Client: The target is a NUDIX hydrolase from Deinococcus.

Target sequence: MASPASSREASAGAASSAAPTPGAGGVVLDAAGQVLLVRYRSGAWAFPKGHVEVGETFAQTAVREVHEETGVTATPLAPLPDTRYTNDRGEARVIHWFVMRAAPTDPVAAPTALEDTFAEGGFFPAEQAAGMLTYPEDQQLLRAALALTSGVNSR

Starting minibinder: MKEEFTYEDKEKGVKVDAFIFENALLITIYSKDEEKAHELAKKLFEKFKELKGKKSVKEILDALAEIVKEEVKKFPPSDEPLKEFIFRMEED

A model of the two together, with the target as the first chain:
Amino acid sequence: MASPASSREASAGAASSAAPTPGAGGVVLDAAGQVLLVRYRSGAWAFPKGHVEVGETFAQTAVREVHEETGVTATPLAPLPDTRYTNDRGEARVIHWFVMRAAPTDPVAAPTALEDTFAEGGFFPAEQAAGMLTYPEDQQLLRAALALTSGVNSR
Amino acid sequence: MKEEFTYEDKEKGVKVDAFIFENALLITIYSKDEEKAHELAKKLFEKFKELKGKKSVKEILDALAEIVKEEVKKFPPSDEPLKEFIFRMEED
């Protein structure tokens, strides 16, 4: 039986010497097939993601981070390929990705956190999103997400 | 707003792509030598952080290119398939 104890130790925030620091995020689609993007302080457009917390699965991390960063509630549909990079502090990162479906917004609810919490972010048509994404890996993730959901929903 | 350079030394089996987007640096190094690639990327990020906000993007790229030219000389010759190493600034 695989133990979650090792994931808890890895998420303790130590700058470990060898093991990559895990994160998770989401390629979130709304009912119209539009794609959720965020813009970081660097000016880079990307998908919402963040660090795995103690006791979380990667899917749980993706759901939480999407909600925290954008206010969007979304459900994972399928895993996407991991992305890997070394950051500017020398830390190896591995990000676990999921294509996700945004929950319908209650029409009487307040606007999403995107309008109040993020200066820049929202849902964009997929073709526009493809041109906005800064990192080549993210462009490939979008392509994979769209391939997995093509023909599932055209609304 | 996008500025970039590419440097390649085929005898050393090294290719370096550097791309500056507003306040961020993205580096891709193709090499069989992971340790040398990480050492080079570290030097490039250190120089970028030193100069950003103080020099123009063009001046920054010129400084990075000089570091690449000098550090690639230290790479061993290679005829093996290149590996891709991606280095980017953390957005937290």
């Amino acid at each position: 039986m695989a133990s979650p104890a090792s994931s808890r130790e890895a998420s303790a925030g130590a700058a470990s010497s060898a093991a990559p620091t895990p994160g998770a995020g989401g390629v979130v689609l709304d009912a119209a097939g539009q794609v959720l993007l965020v813009r970081y302080r660097s000016g880079a457009w990307a998908f919402p993601k963040g660090h795995v917390e103690v006791g979380e699965t990667f899917a749980q991390t993706a759901v939480r981070e999407v909600h925290e960063e954008t206010g969007v509630t979304a459900t994972p549909l399928a895993p996407l390929p991991d992305t890997r990079y070394t950051n500017d502090r020398g830390e190896a990162r591995v990000i676990h990705w999921f294509v996700m479906r945004a929950a319908p917004t209650d029409p009487v609810a307040a606007p999403t956190a995107l309008e109040d919490t993020f200066a820049e972010g929202g849902f964009f048509p997929a073709e526009q999103a493809a041109g906005m994404l800064t990192y080549p890996e993210d462009q490939q993730l979008l392509r994979a997400a769209l391939a997995l959901t093509s023909g599932v929903n055209s609304r | 707003m996008k500025e970039e350079f590419t440097y390649e030394d085929k005898e050393k089996g090294v290719k370096v792509d550097a791309f500056i987007f507003e306040n961020a640096l993205l580096i891709t190094i193709y090499s069989k030598d992971e340790e040398k690639a990480h050492e080079l990327a570290k030097k490039l990020f250190e120089k970028f952080k030193e100069l950003k906000g103080k020099k123009s993007v063009k001046e920054i790229l010129d400084a990075l290119a000089e570091i690449v030219k000098e550090e690639v000389k230290k790479f061993p010759p290679s005829d093996e398939p290149l590996k891709e190493f991606i280095f980017r600034m953390e957005e937290d």

Consultant: Every structure and outcome here comes from computational prediction rather than measurement.

Client: The binder's His38 hydrogen-bonds to target Thr86, and its Phe45 rests against target Asp88. Is H38N/F45N a better binder than the starting sequence?

Consultant: No, it is predicted to be far poorer. The binder shifts, and the asparagines only graze target Ser3 and Asp88. Losing both rings probably removes support from this binder helix.

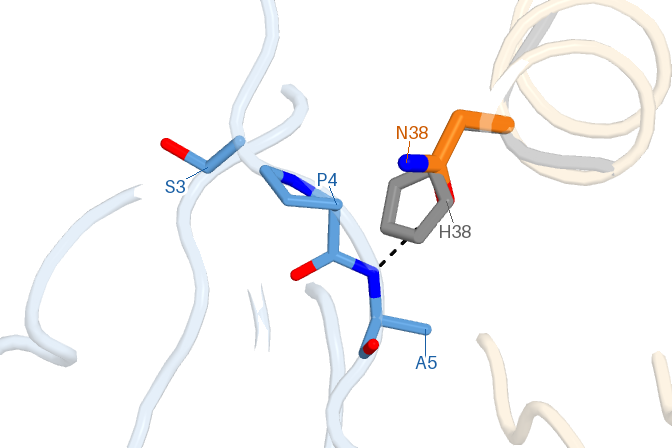
H38N near target Ser3, Pro4 and Ala5, with the old binder overlaid on the new pose (old side chain gray, new orange, target blue). Each close-up shows one of several predicted models, with close polar atoms joined by dashes; the text counts only contacts that most of the models share.

Client: Binder Glu22 pairs with target Arg39, Met89 touches target Asp88, and Glu90 forms salt bridges with target Lys49 and Arg93. Would E22G/M89V/E90G strengthen binding?

Consultant: No, predicted binding weakens sharply, and no reliable pose emerges. Losing the Glu22 pairing may contribute, but no replacement is isolated.

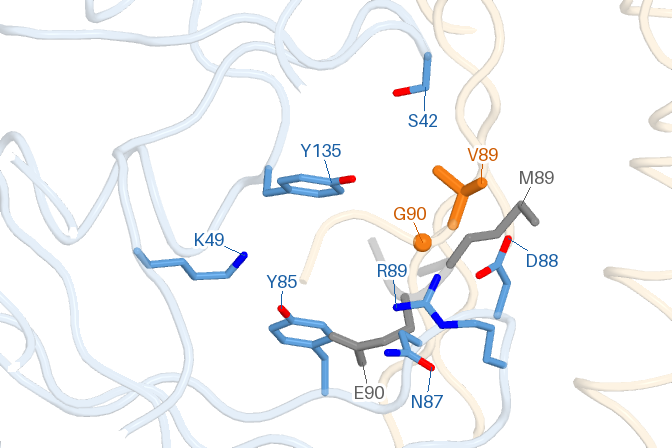
E90G/M89V near target Lys49, Tyr85 and Asp88.

Client: Binder Leu26 lies against target Tyr135, and Phe87 against target Thr86. Does L26K/F87L bind less or more avidly than the parent sequence?

Consultant: Much less avidly, as modelled. Both contacts persist and Lys26 pairs with target Glu137, but binder His38 loses its hydrogen bond. The new salt bridge apparently cannot offset the reduced hydrophobic bulk.

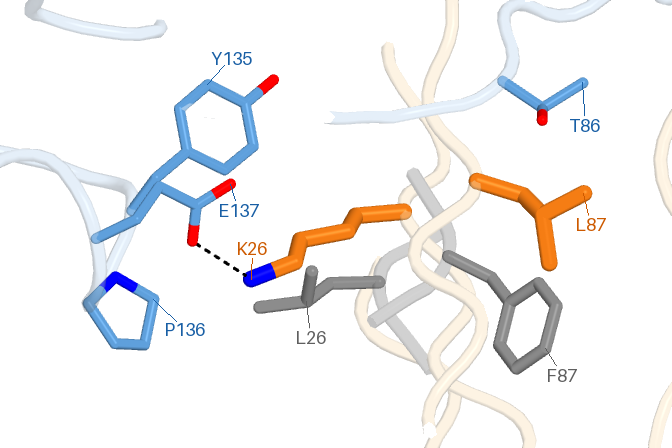
L26K/F87L near target Thr86, Tyr135 and Glu137.

Client: Binder Lys49 pairs with target Asp88, Glu84 has no steady partner, and Glu91 touches target Tyr40 and Ser42. Does K49I/E84I/E91R improve binding?

Consultant: No, computed binding is far worse. With no dependable pose, a disturbed charge balance is only a guess.

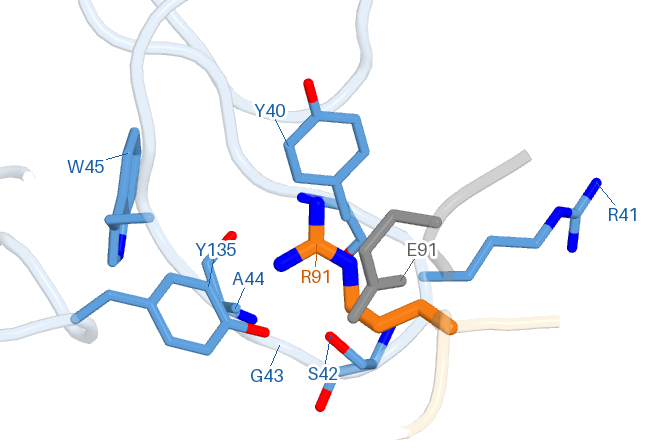
E91R overlaid on the earlier pose, near target Tyr40 and Ser42.

Client: F87N/E91S replaces the binder's ring on target Thr86 and its glutamate beside target Tyr40. How does it rank against the parent sequence?

Consultant: Far below it in the predictions, with no trustworthy placement. Both shorter side chains may offer too little packing surface.

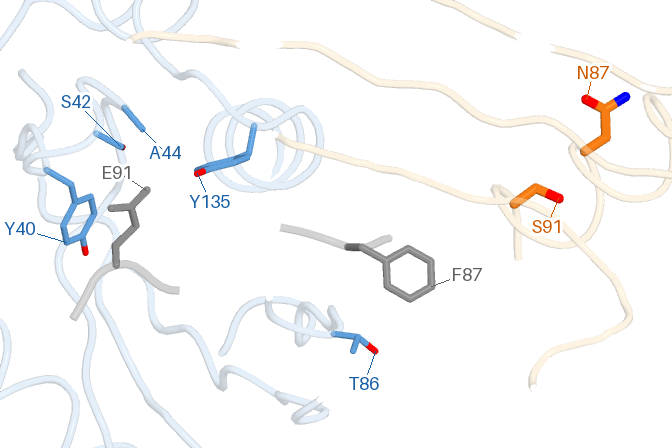
F87N/E91S overlaid on the earlier pose, near target Tyr40 and Thr86.

Client: Binder Phe19 and Ala24 only brush target Thr134 and Ser42, respectively, while Phe87 covers target Thr86. Is F19V/A24G/F87W a better binder?

Consultant: Yes, it is predicted to be better and becomes the parent sequence. Trp87 reaches target Thr86 and Gly90, and binder Phe21 gains target Ser42 and Tyr135, although binder His38 loses its hydrogen bond. Broader packing may explain the gain, which belongs to the replacements jointly.

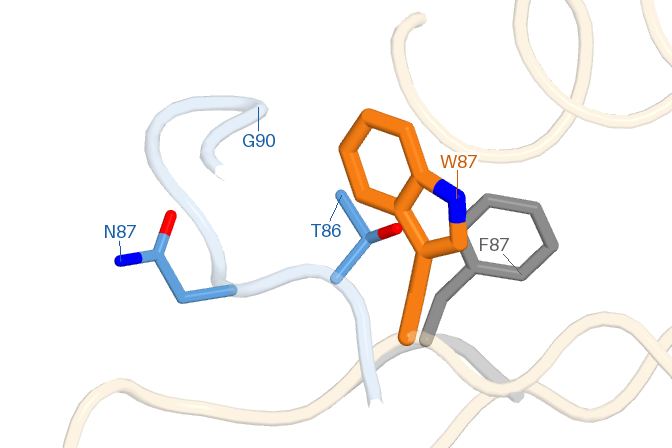
F87W near target Thr86, Asn87 and Gly90.

Client: Binder Asn23 shares a backbone hydrogen bond with target Ser42, and Glu90 still bridges target Lys49 and Arg93. Would N23R/E90G strengthen binding?

Consultant: Yes, predicted binding strengthens, and this becomes the parent sequence. The salt bridges vanish, but backbone bonds to target Ser42 and Asp88 survive, and binder Met89 moves onto that serine. Those bridges seem dispensable, though the contacts don't readily explain an improvement.

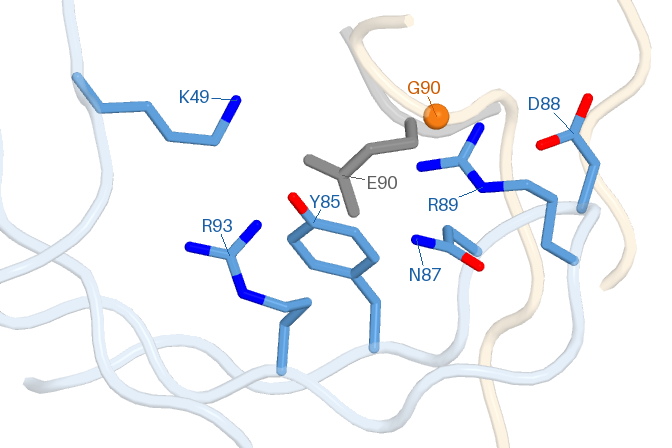
E90G near target Lys49, Asp88 and Arg93.

Client: Binder Trp87 touches target Thr86 and Gly90, and Met89 touches target Ser42. Does W87Y/M89G bind less or more avidly?

Consultant: About equally, as modelled, so the parent sequence stays. Tyr87 holds target Thr86, Gly89 makes little contact, and binder Asp92 hydrogen-bonds to target Asn87. Another aromatic ring seems adequate, and the methionine nonessential.

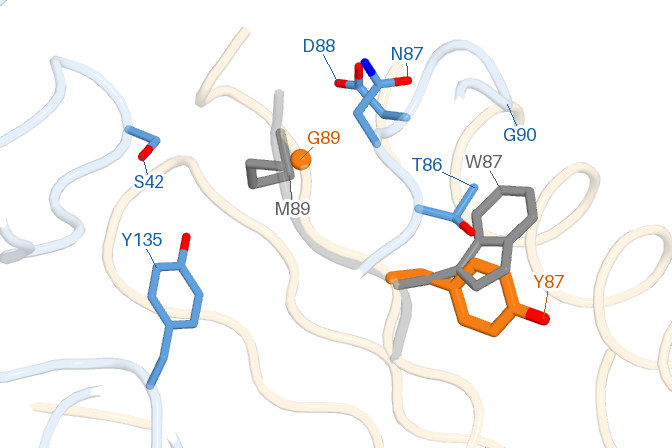
W87Y/M89G near target Ser42, Thr86 and Asp88.

Client: W87F/M89P/E91R alters those same two binder residues plus Glu91, which rests on target Tyr40. Does binding improve?

Consultant: No, computed binding is worse. Phe87 retains target Thr86, but Pro89 and Arg91 make only glancing contacts. Proline may strain the binder strand, and arginine may be unwelcome near target Lys49.

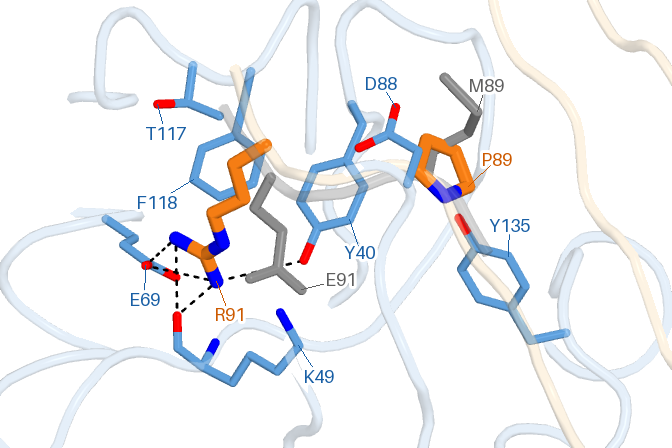
M89P/E91R near target Tyr40, Lys49 and Asp88.

Client: Binder Lys2 grazes target Thr134, and Trp87 covers target Thr86. Binder Arg88 lies against target Tyr85 and Tyr135 while pairing with the target's backbone. Where does K2R/W87Q/R88D rank?

Consultant: Far below the parent sequence in predicted binding, with no reliable pose. Aspartate probably cannot match arginine's long contact with the tyrosines, and the ring at binder position 87 is gone too.

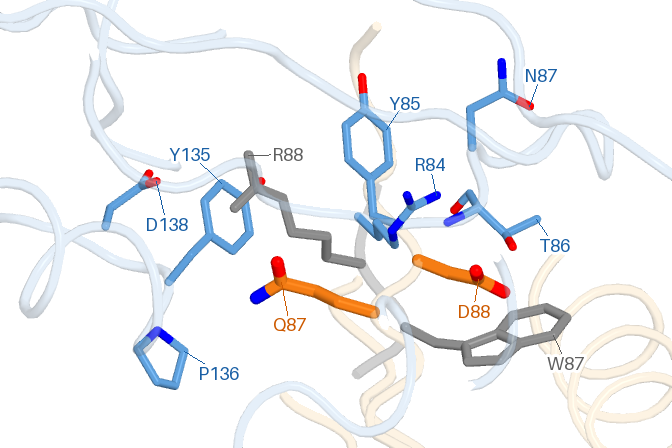
W87Q/R88D near target Tyr85, Thr86 and Tyr135.

Client: Binder Phe21 nestles among target Ser42, Gly43, Ala44, Thr134 and Tyr135. Glu22 pairs with target Arg39, and Trp87 covers target Thr86. Is F21N/E22G/W87F a better binder?

Consultant: No, it is modelled as much poorer. Asn21 hydrogen-bonds to target Thr134 and Phe87 keeps target Thr86, but the salt bridge and the packing along target residues 42 to 44 disappear, probably loosening this side of the interface.

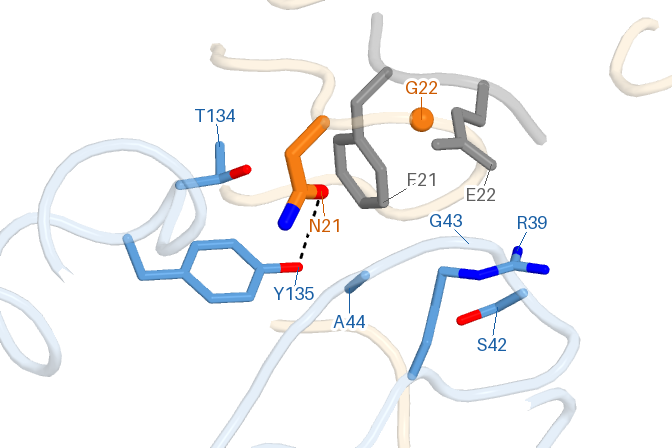
F21N/E22G near target Arg39, Ala44 and Thr134.

Client: Binder Gly24 skims target Ser42, and Arg88 lies along target Tyr85 and Tyr135. Would G24R/R88F strengthen binding?

Consultant: No, it is expected to weaken greatly, and the binder's placement is uncertain. Arg24 might crowd the target loop, or rigid Phe88 might fit poorly where a flexible, positive side chain sits.

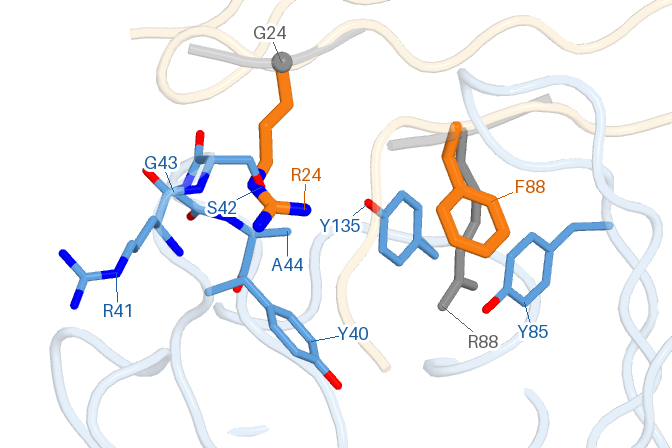
G24R/R88F overlaid on the earlier pose, near target Ser42, Tyr85 and Tyr135.

Client: Binder Phe45 touches target Asp88, to which binder Arg88 and Gly90 both make backbone hydrogen bonds. Does F45Y/R88P/G90P bind less or more avidly?

Consultant: Far less avidly in the prediction, without a credible pose. Proline lacks a backbone amide hydrogen, so the strand pairing plausibly breaks.

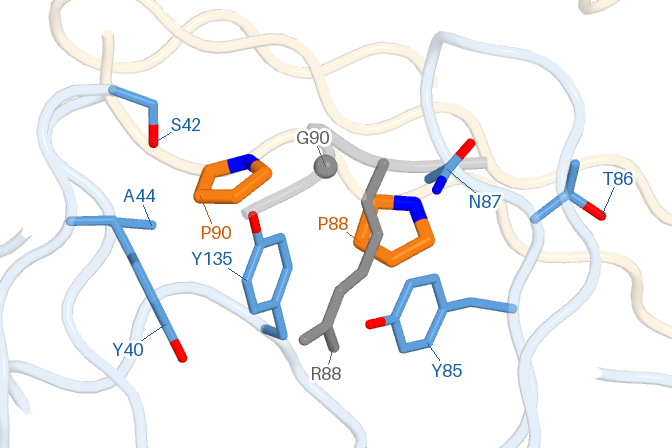
R88P/G90P overlaid on the earlier pose, near target Tyr85, Thr86 and Asn87.

Client: Binder Arg23 bonds to the backbone of target Ser42, and Trp87 spans target Thr86 and Gly90. Does R23D/W87S improve binding?

Consultant: No, computed binding falls steeply. Ser87 still meets target Thr86, but binder positions 23 and 90 lose their backbone bonds. New contacts from binder Asp92 apparently cannot make up for those bonds and the ring.

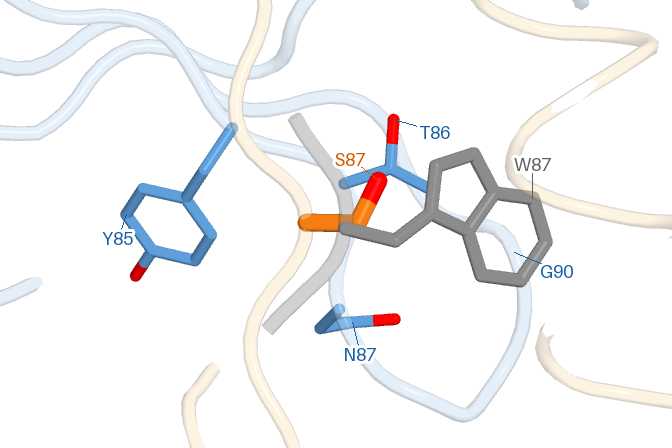
W87S near target Thr86 and Gly90.

Client: W87T/M89F replaces the binder side chains on target Thr86 and Ser42. How does this variant rank?

Consultant: Far below the parent sequence, by prediction. Thr87 keeps target Thr86, and Phe89 settles on target Asp88. The contacts explain little, though binder position 87 again lacks a ring.

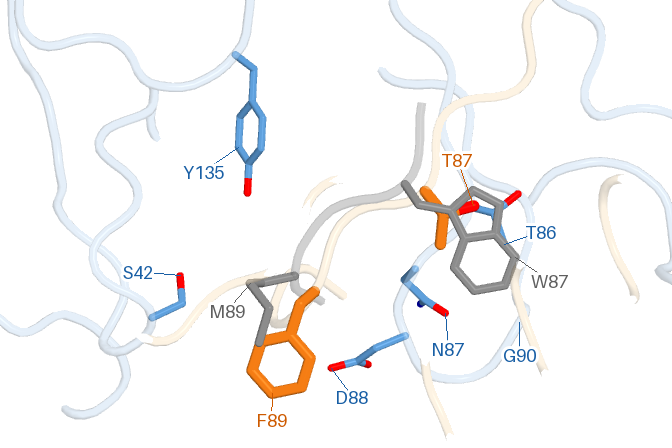
W87T/M89F near target Ser42, Thr86 and Asp88.

Client: Binder Phe21 fills the patch between target Ser42 and Tyr135, while Trp87 and Met89 touch target Thr86 and Ser42. Is F21P/W87F/M89V a better binder?

Consultant: No, it is predicted to be far poorer. Pro21 retains only target Ala44 and Thr134, Phe87 stays on target Thr86, and Val89 hardly reaches the target. Reduced packing at binder position 21 is a likely contributor.

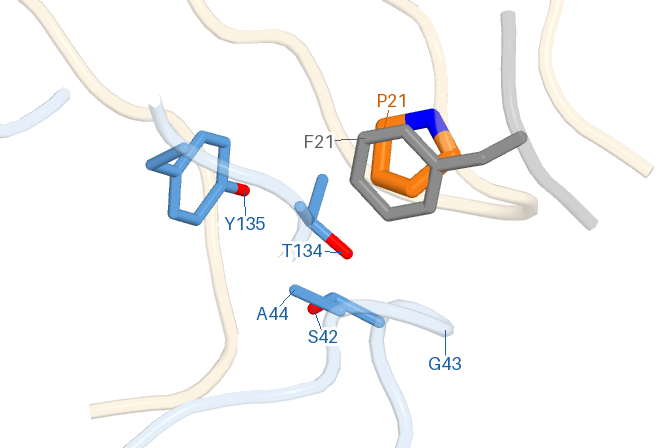
F21P near target Ala44, Thr134 and Tyr135.

Client: Binder Glu22 pairs with target Arg39, while Arg23 and Met89 both meet target Ser42. Would E22F/R23S/M89E strengthen binding?

Consultant: No, modelled binding weakens drastically, leaving no dependable pose. Removing the salt bridge may hurt, as may adding negative charge near target Asp88.

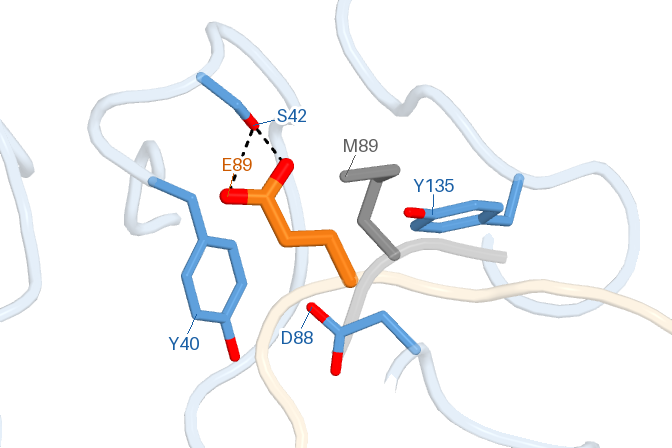
M89E near target Ser42 and Asp88.

Client: Binder Glu84 sits near the similarly charged target Glu137, with Trp87 on target Thr86 and Gly90, and Met89 on target Ser42. Does E84K/W87F/M89Y bind less or more avidly?

Consultant: More avidly, as predicted, so it becomes the parent sequence. Lys84 forms a salt bridge with target Glu137, Phe87 keeps target Thr86, and Tyr89 leans on target Asp88. Binder Asp92 also pairs with target Arg89. Turning repulsion into attraction plausibly helps, although that replacement is not isolated.

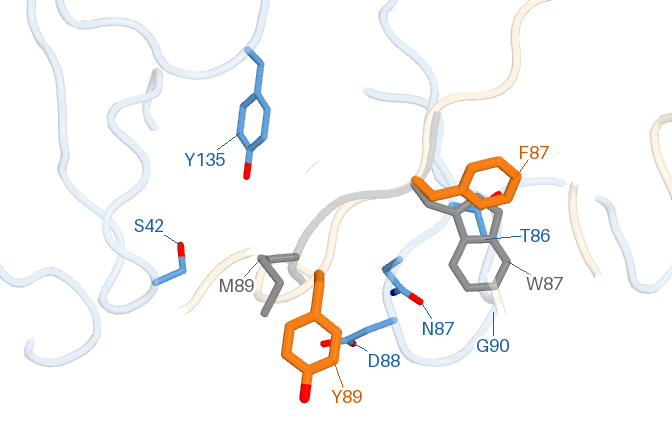
W87F/M89Y near target Thr86 and Asp88.

Client: Which design is best overall?

Consultant: That variant, which carries F19V/N23R/A24G/E84K/M89Y/E90G relative to the start. It is predicted to bind far better than the starting sequence, with a confidently modelled interface.

Final sequence: MKEEFTYEDKEKGVKVDAVIFERGLLITIYSKDEEKAHELAKKLFEKFKELKGKKSVKEILDALAEIVKEEVKKFPPSDEPLKKFIFRYGED

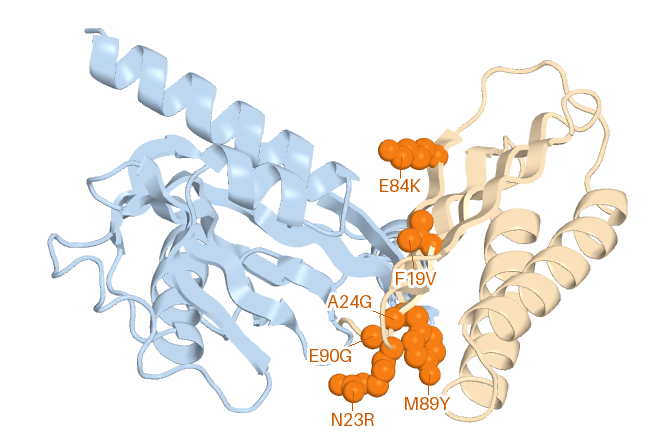
The final complex, with the target pale blue, the binder pale orange and side chains differing from the start as orange spheres.

Client: What does this target want from a binder?

Consultant: The predictions favor two anchors. One is a binder strand whose Ile86 and Arg88 pair with the backbone of target Thr86 and Asp88. It does best with an aromatic ring at position 87 and with Arg88 lying against target Tyr85 and Tyr135, probably helped by a positive residue at 84 facing target Glu137. Binder position 89 accepts methionine, tyrosine or glycine in suitable company, and glycine suffices at 90.

The other anchor is the binder's turn, with Phe21 packed among target Ala44, Thr134 and Tyr135, acidic Glu22 facing target Arg39, and backbone bonds from Arg23 and a small residue at 24 to target Ser42.

The predictions disfavor proline in the pairing strand, nonaromatic residues at binder positions 21 and 87, arginine at 91, losing Glu22 or Arg88, and stripping both rings from 38 and 45. Since every variant combines replacements, these preferences remain inferences.